# Side-chain replacements in a nanobody directed at an AbiV family protein

The target was an AbiV family abortive infection protein from Alphaproteobacteria.

Target sequence: MEAKLLKCLVIRNDLAEAALEIRNKGLYLAIAHLKTAFIGFHNLSDFETSIRLLYKDHRELSAGYAAIAPAVEFFSYLRNKFTGHLTDELLHKAIEWKPELLLTLDREHDASVVLIYNFWILETAINSYVDPDEKHKLFGTETDFNHPPDKDRFVETLLTTLDGAVAFLQSVEAALKTLVTVPEDNLELWKKAGLTDFAYIKGKKR

Starting nanobody, numbered sequentially along the chain: QVQLQESGGGLVQAGGSLRLSCAASGSNISHSLVGWYRQAPGKQREFVAISEGELTLYAGSVKGRFTISRDNAKNTVYLQMNSLEPEDTAVYYCNVRIYRRRYWGQGTQVTVSA

A model of the two together, with the target as the first chain:
């Protein structure tokens, strides 16, 4: 239970920090925090699967997650597609949809141009999240970051989902704290700490 | 139905100036990727200038002489062409990208005499 509580606290803090920075800097200046949010949503999705046993005694948690689950799935997909691997398939699609991107390659020394590459590739990943009828699975329509209503919809969805995720994790934290005993002045904890030996985590292929 | 209408072409002497206009109807293009392309007789259509947000790009052969601009109130894109040379002679086309679709005007002829 301690490991689950620690994981809950870390994910919640990462998502809360991302929300704060995206609000303060706006989408364009917060690209690193946007990628942090996608990673946090991916970790949230895995973590939620591991704590579903809590739903038996805490049914409100299931409803809380259900409200954000479609958006969490979408942002987890963006972690995999855009943040995790940045695949050749995605880049070829970005060039296919906007061949004018190639006209900027001689301007790569301009930081604002390189930032545009990030958002164009992100836009390509967003617009690849479609059902078999090529309708966007979350928004129903295509997103164009140059069109303010589309950009605002993406940012609002992101921030609303971040807030919902933080609130969900706060509720999970409260439930887990009822199951964790915080040691008081405890000689056995001090003995255990004094006997701690280092063992490396054995690597596993991923 | 998105439609683009170019105007402002004509005959001009070398060293002269022209301003091309591309008026859009059927969609607001204020935030769209817009561009000017040209095709001389017997040649492939080539890039002249594009504008997207704060980004503007020019072909090397027109850089410093041509300026792309917008009037969002009129839903219109302009190409100011200064210091014209005979090799600038071509049909000039307006292009707008709206999402993944591209729309072209019918073109306007620019002829630069020596």
């Amino acid at each position: 239970m301690e490991a689950k509580l620690l994981k809950c606290l870390v994910i919640r803090n990462d998502l809360a920090e991302a929300a704060l920075e995206i609000r303060n800097k706006g989408l364009y200046l917060a690209i690193a925090h946007l990628k942090t949010a996608f990673i946090g949503f991916h970790n949230l999705s895995d973590f939620e699967t591991s704590i579903r046993l809590l739903y038996k005694d805490h049914r409100e948690l299931s409803a809380g997650y259900a409200a954000i689950a479609p958006a969490v799935e979408f942002f987890s997909y963006l972690r995999n597609k855009f943040t995790g691997h940045l695949t050749d398939e995605l880049l070829h699609k970005a060039i296919e949809w906007k061949p004018e991107l190639l006209l900027t390659l001689d301007r790569e020394h301009d930081a604002s141009v390189v930032l545009i590459y990030n958002f164009w590739i992100l836009e390509t990943a967003i617009n690849s999240y479609v059902d078999p009828d090529e309708k966007h699975k979350l928004f129903g329509t295509e997103t164009d970051f140059n069109h303010p209503p589309d950009k605002d919809r993406f940012v609002e969805t992101l921030l609303t989902t971040l807030d919902g995720a933080v609130a969900f994790l706060q509720s999970v934290e409260a439930a887990l704290k009822t199951l964790v005993t915080v040691p008081e002045d405890n000689l056995e904890l001090w003995k255990k700490a004094g006997l701690t030996d280092f063992a490396y985590i054995k690597g596993k292929k991923r | 139905q998105v439609q683009l209408q170019e105007s402002g072409g004509g005959l001009v002497q070398a060293g002269g100036s022209l301003r091309l206009s591309c008026a859009a109807s059927g969609s607001n293009i204020s935030h769209s990727l817009v561009g000017w392309y040209r095709q001389a007789p017997g040649k492939q259509r080539e890039f002249v200038a594009i504008s997207e947000g704060e980004l503007t790009l020019y072909a090397g052969s027109v850089k410093g002489r041509f300026t792309i601009s917008r009037d969002n109130a009129k839903n219109t894109v302009y190409l100011q062409m200064n210091s014209l040379e005979p090799e600038d002679t071509a049909v000039y086309y307006c292009n707008v990208r709206i999402y993944r679709r591209r729309y072209w005007g019918q073109g306007t002829q620019v002829t630069v005499s020596a």

All structures were predicted, and every binding outcome was computed from their interfaces rather than measured.

## Trial 1: R100H/R102N

The paired replacement R100H/R102N was predicted to diminish binding sharply relative to the starting design. In the binder's CDR3, Arg100 had lain against target Trp97 and formed a salt bridge with target Glu142, while Arg102 had paired with target Glu100. The variant could not be placed reliably on the target. Losing positive charge opposite these glutamates was a plausible cause, although the two replacements could not be judged separately.

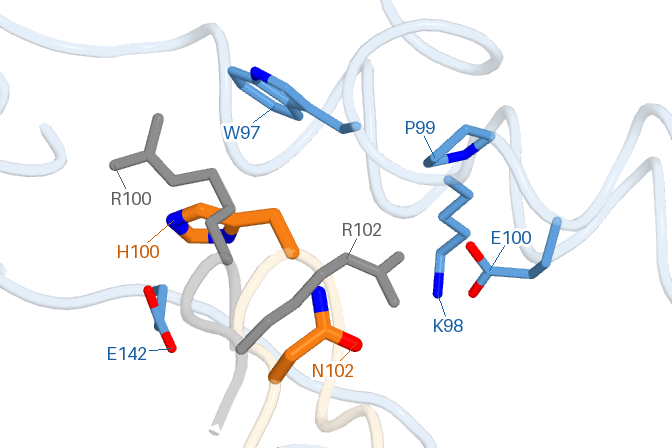
R100H/R102N near target Trp97, Glu100 and Glu142, with old side chains in gray, new ones in orange and target residues in blue. Only one of the repeated predictions is pictured each time, with dashes for its possible hydrogen bonds; some don't hold up in repeat predictions, and the text doesn't count them.

## Trial 2: S32R

With S32R in CDR1, predicted affinity was higher than for the starting design. Binder Ser32 had made no lasting contact, whereas arginine formed a salt bridge with Asp144 and rested against His147, both in a target loop. Its length and charge apparently outweighed the loss of a backbone hydrogen bond between binder Thr56 and target Arg107. This variant became the best design so far.

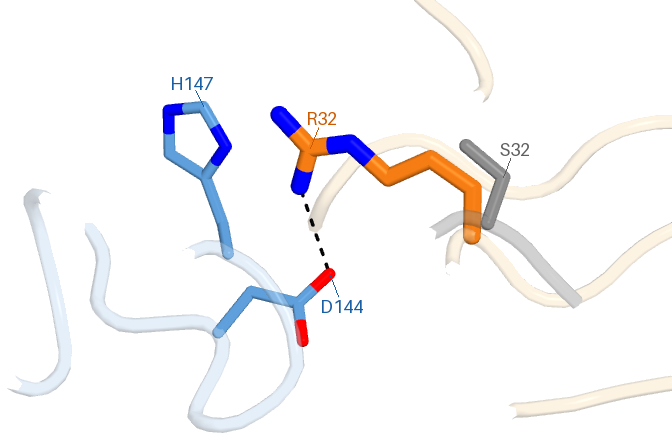
S32R beside target Asp144 and His147.

## Trial 3: R97E

R97E in CDR3 was predicted to diminish binding greatly and was not kept. Binder Arg97 had touched target Lys98 despite their like charges, so glutamate might have seemed a better partner, yet the variant had no dependable binding position. In the starting design, this arginine had hydrogen-bonded to the backbone of target Trp97. Its reach and ability to donate hydrogen bonds may have mattered more than the nearby repulsion.

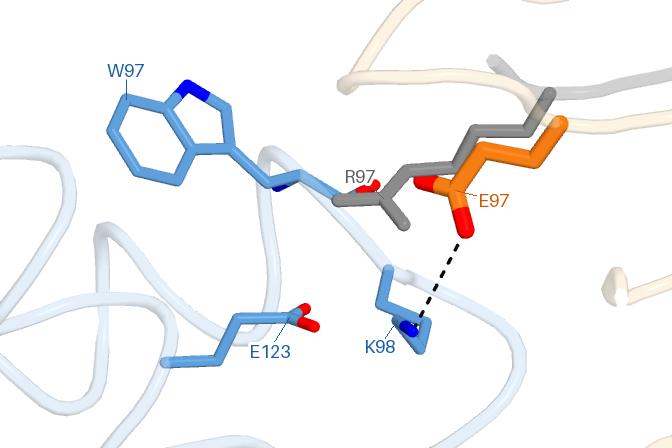
R97E near target Trp97, Lys98 and Glu123.

## Trial 4: R97E/R102Y

Predicted affinity for R97E/R102Y was far lower than for the best design so far. The replacements removed the binder arginines beside target Lys98 and Glu100, and no credible complex emerged. Because R97E alone had already caused a large drop, the trial showed only that Tyr102 did not rescue it.

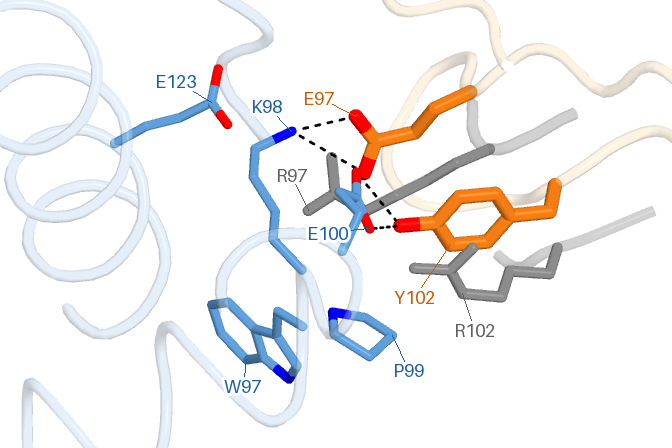
R97E/R102Y near target Trp97, Lys98, Pro99, Glu100 and Glu123.

## Trial 5: E54L

E54L in CDR2 left predicted affinity essentially unchanged. Neither glutamate nor leucine at this binder position engaged the target consistently, so the added hydrophobic surface apparently found no partner. Binder Leu33 lost its contact with target Lys98 at no evident cost. The replacement was not carried forward.

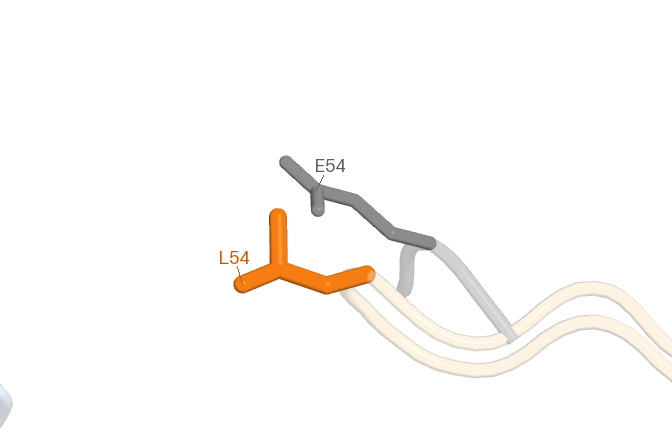
E54L, with no target residue close enough to be drawn.

## Trial 6: T56R/R97N

Together, T56R/R97N was predicted to diminish binding severely. Binder Thr56 in CDR2 had only grazed target Arg107, and binder Arg97 had lain against target Lys98. The variant's placement was uncertain. Arg56 may have been repelled by target Arg107, and the short, neutral Asn97 may have been a poor substitute for arginine, but neither effect was isolated.

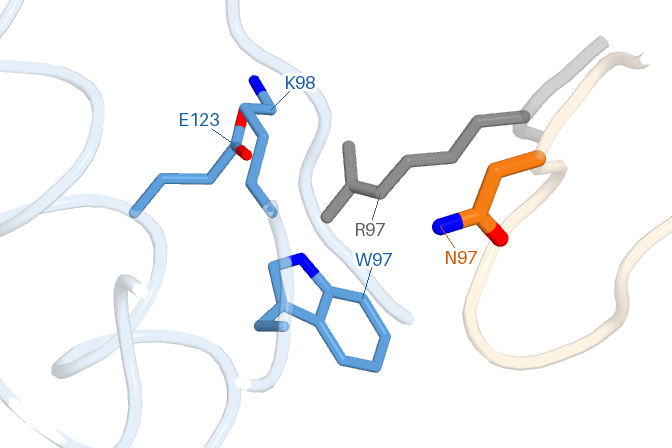
R97N near target Trp97, Lys98 and Glu123, with the variant superimposed on the earlier design's pose.

## Trial 7: R102Y

On its own, R102Y gave a much lower predicted affinity and was set aside. Binder Arg102 had formed a salt bridge with Glu100 in a target helix. Tyrosine still lay against that glutamate and hydrogen-bonded to it, but offered no opposite charge. In this setting, the neutral contact apparently did not make up for the ion pair.

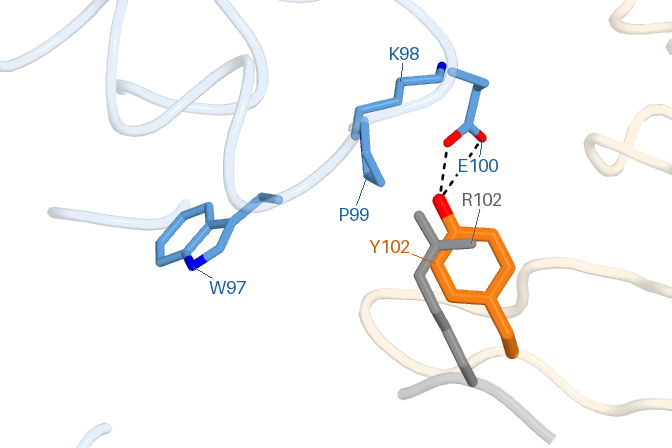
R102Y near target Trp97, Lys98, Pro99 and Glu100.

## Trial 8: R32D

R32D was predicted to diminish binding strongly. Binder Arg32 had paired with target Asp144 and contacted His147, whereas the aspartate variant settled into no reliable arrangement. The shorter side chain probably both forfeited those contacts and brought negative charge toward an acidic loop. Arg32 was retained.

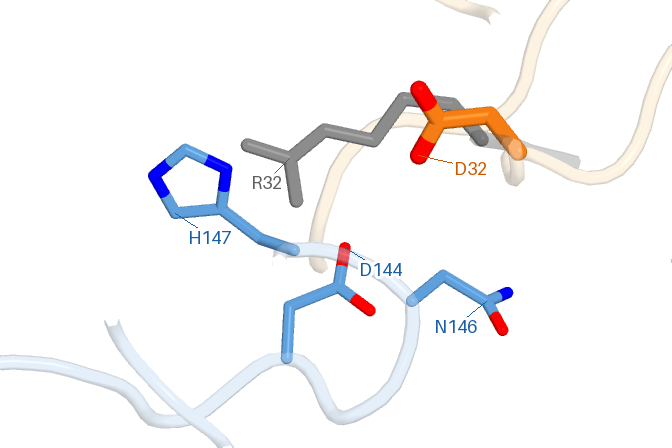
R32D near target Asp144, Asn146 and His147.

## Trial 9: R32K/L57T

For R32K/L57T, predicted affinity fell far below that of the best design so far. Binder Arg32 had engaged target Asp144 and His147, and Leu57 in CDR2 had nestled against target Leu103 and Thr104. No trustworthy complex was obtained. Lysine kept the charge but lacked arginine's broad, flat end group, while threonine offered less hydrophobic surface than leucine. Either change, or both, could have been responsible.

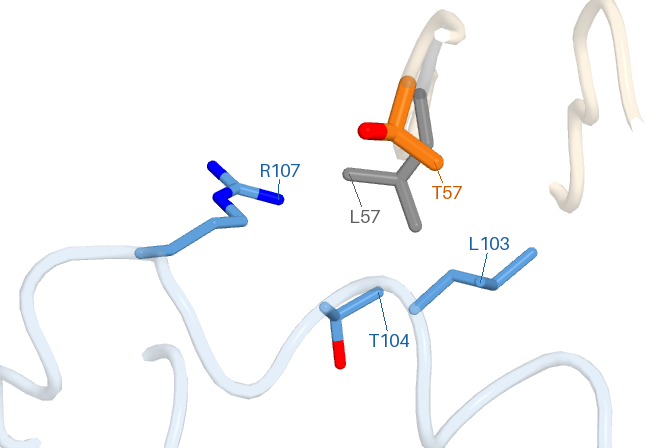
L57T near target Leu103, Thr104 and Arg107.

## Trial 10: E52N

A large predicted loss of binding followed E52N in CDR2. Binder Glu52 had formed a salt bridge with target Lys98 and a hydrogen bond with target Asn146, and the variant could not be positioned with confidence. Asparagine can also form hydrogen bonds, but it is shorter and neutral, which suggested that this site depended on glutamate's reach, its charge or both.

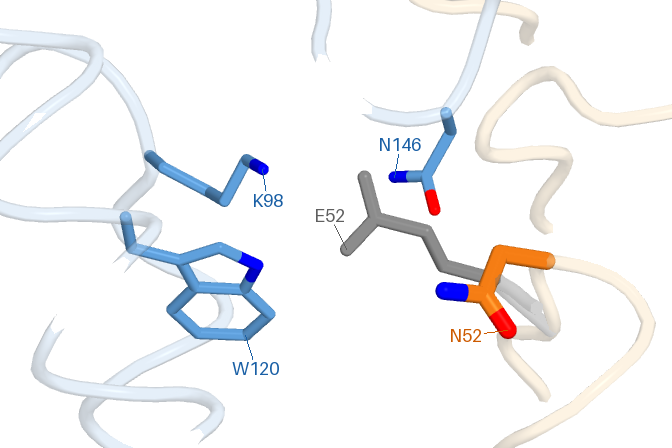
E52N near target Lys98, Trp120 and Asn146, with the variant superimposed on the earlier design's pose.

## Trial 11: R100I

Predicted affinity was lower with R100I, and the replacement was dropped. Isoleucine preserved the contact that binder Arg100 had made with target Trp97, but not the salt bridge to target Glu142. Arginine probably suited this site because it could both lie along an aromatic ring and reach a carboxylate.

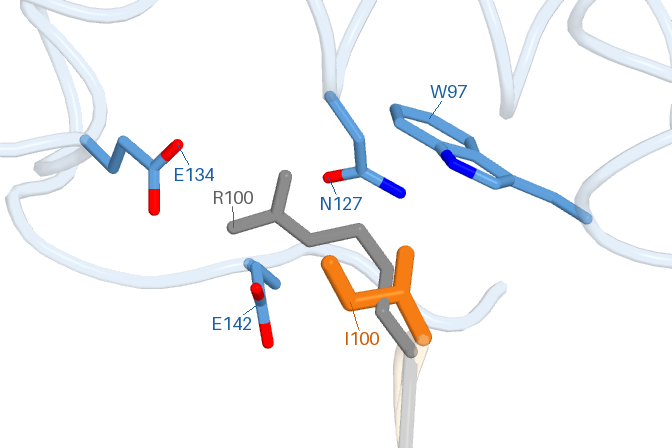
R100I near target Trp97, Asn127, Glu134 and Glu142.

## Trial 12: R32H/R100I

The combination R32H/R100I was predicted to diminish binding drastically. It removed the binder arginines paired with target Asp144 and Glu142, and left no well-defined binding position. The drop exceeded that for R100I alone, which pointed to an added cost from His32. Being shorter and mostly uncharged, histidine was probably unable to take over the salt bridge with target Asp144.

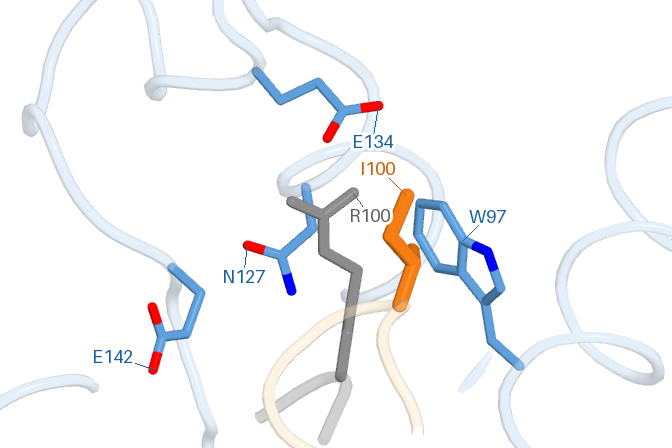
R100I near target Trp97, Asn127, Glu134 and Glu142.

## Trial 13: H31L

H31L in CDR1 made predicted affinity much lower than that of the best design so far. Binder His31 had rested against target Asn146, and the leucine variant yielded no convincing complex. A flat, polar ring may have suited that amide better than a branched hydrocarbon, though this modest contact did not fully explain the size of the loss.

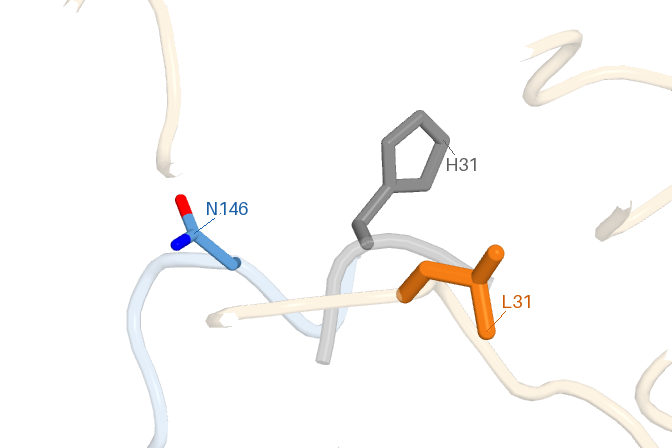
H31L beside target Asn146.

## Trial 14: G53D/R102Y

G53D/R102Y was predicted to boost binding greatly, and the variant became the best design so far. Binder Tyr102 exchanged arginine's salt bridge for a hydrogen bond to target Glu100 and lay against both Pro99 and Glu100. Asp53 in CDR2, like the glycine before it, made no persistent target contact.

The binder also shifted on the target. Its His31 gained a backbone hydrogen bond to target Asn146, its Arg32 came against the same residue, and its Leu33 reached target Trp120. Meanwhile, binder Phe47 left target Leu103, and binder Glu52 lost its salt bridge to target Lys98 and its close fit against Asn146.

Since R102Y alone had greatly lowered predicted affinity in the same background, G53D made the difference between those variants, perhaps by altering the shape of CDR2 or the binder's charge. G53D was never tried alone, so whether Tyr102 contributed to the gain remained unknown.

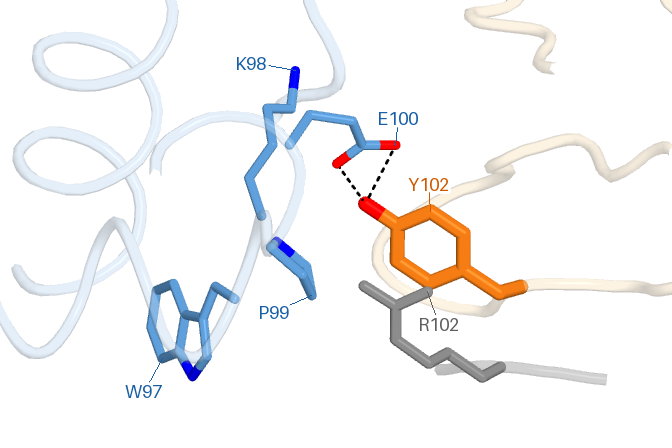
R102Y near target Trp97, Lys98, Pro99 and Glu100.

## Trial 15: R97E

Applied to the new best design so far, R97E was again predicted to diminish binding sharply. Here binder Arg97 had hydrogen-bonded to the backbone of target Trp97, touched Lys98 and formed a salt bridge with Glu123. The variant lacked a reliable placement. Glutamate could not have donated that hydrogen bond and would probably have repelled target Glu123, so Arg97 was retained.

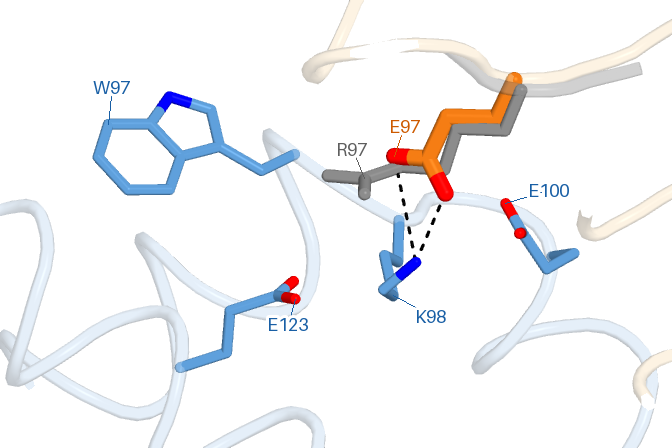
R97E near target Trp97, Lys98, Glu100 and Glu123.

## The resulting design and the target's preferences

The best design overall carried S32R/G53D/R102Y. Its predicted affinity was far higher than that of the starting nanobody, and its interface was modelled with moderate confidence.

Final sequence: QVQLQESGGGLVQAGGSLRLSCAASGSNISHRLVGWYRQAPGKQREFVAISEDELTLYAGSVKGRFTISRDNAKNTVYLQMNSLEPEDTAVYYCNVRIYRRYYWGQGTQVTVSA

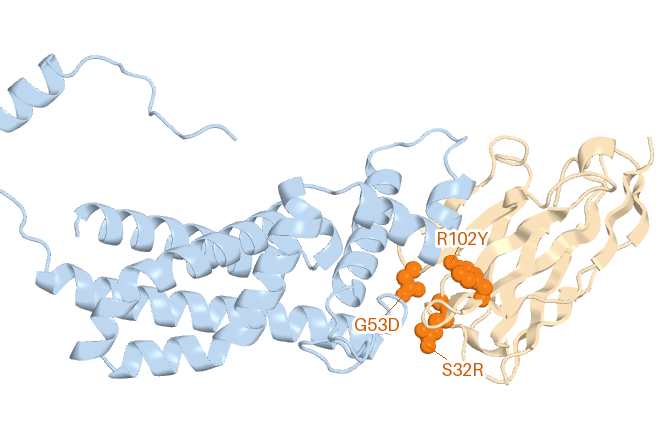
The whole final complex, with the target in pale blue, the binder in pale orange and side chains that differ from the start as orange spheres.

The predictions favored long, positively charged side chains opposite the target's acidic residues: binder Arg32 at Asp144, Arg97 at Glu123 and the Trp97 backbone, and Arg100 at Glu142 and the Trp97 ring. They also favored polar partners for target Asn146, namely binder His31 and Glu52, the latter also hydrogen-bonding to target Trp120. Opposite target Glu100, binder position 102 favored arginine while Gly53 was present, and tyrosine did well only alongside Asp53.

Hydrophobic and aromatic residues completed the modelled interface. Binder Leu33, Ile50 and Leu55 gathered around target Trp120, Phe47 and Leu57 met target Thr104, and Tyr99 lay along target Glu142 and Asp144 while hydrogen-bonding to Asp150. None of these was replaced on its own, so their individual importance was untested.

The predictions argued against acidic side chains at binder positions 32 and 97, even with target Lys98 close to the latter. They also disfavored shortening and neutralizing Glu52, and placing purely hydrophobic residues at positions 31 and 100.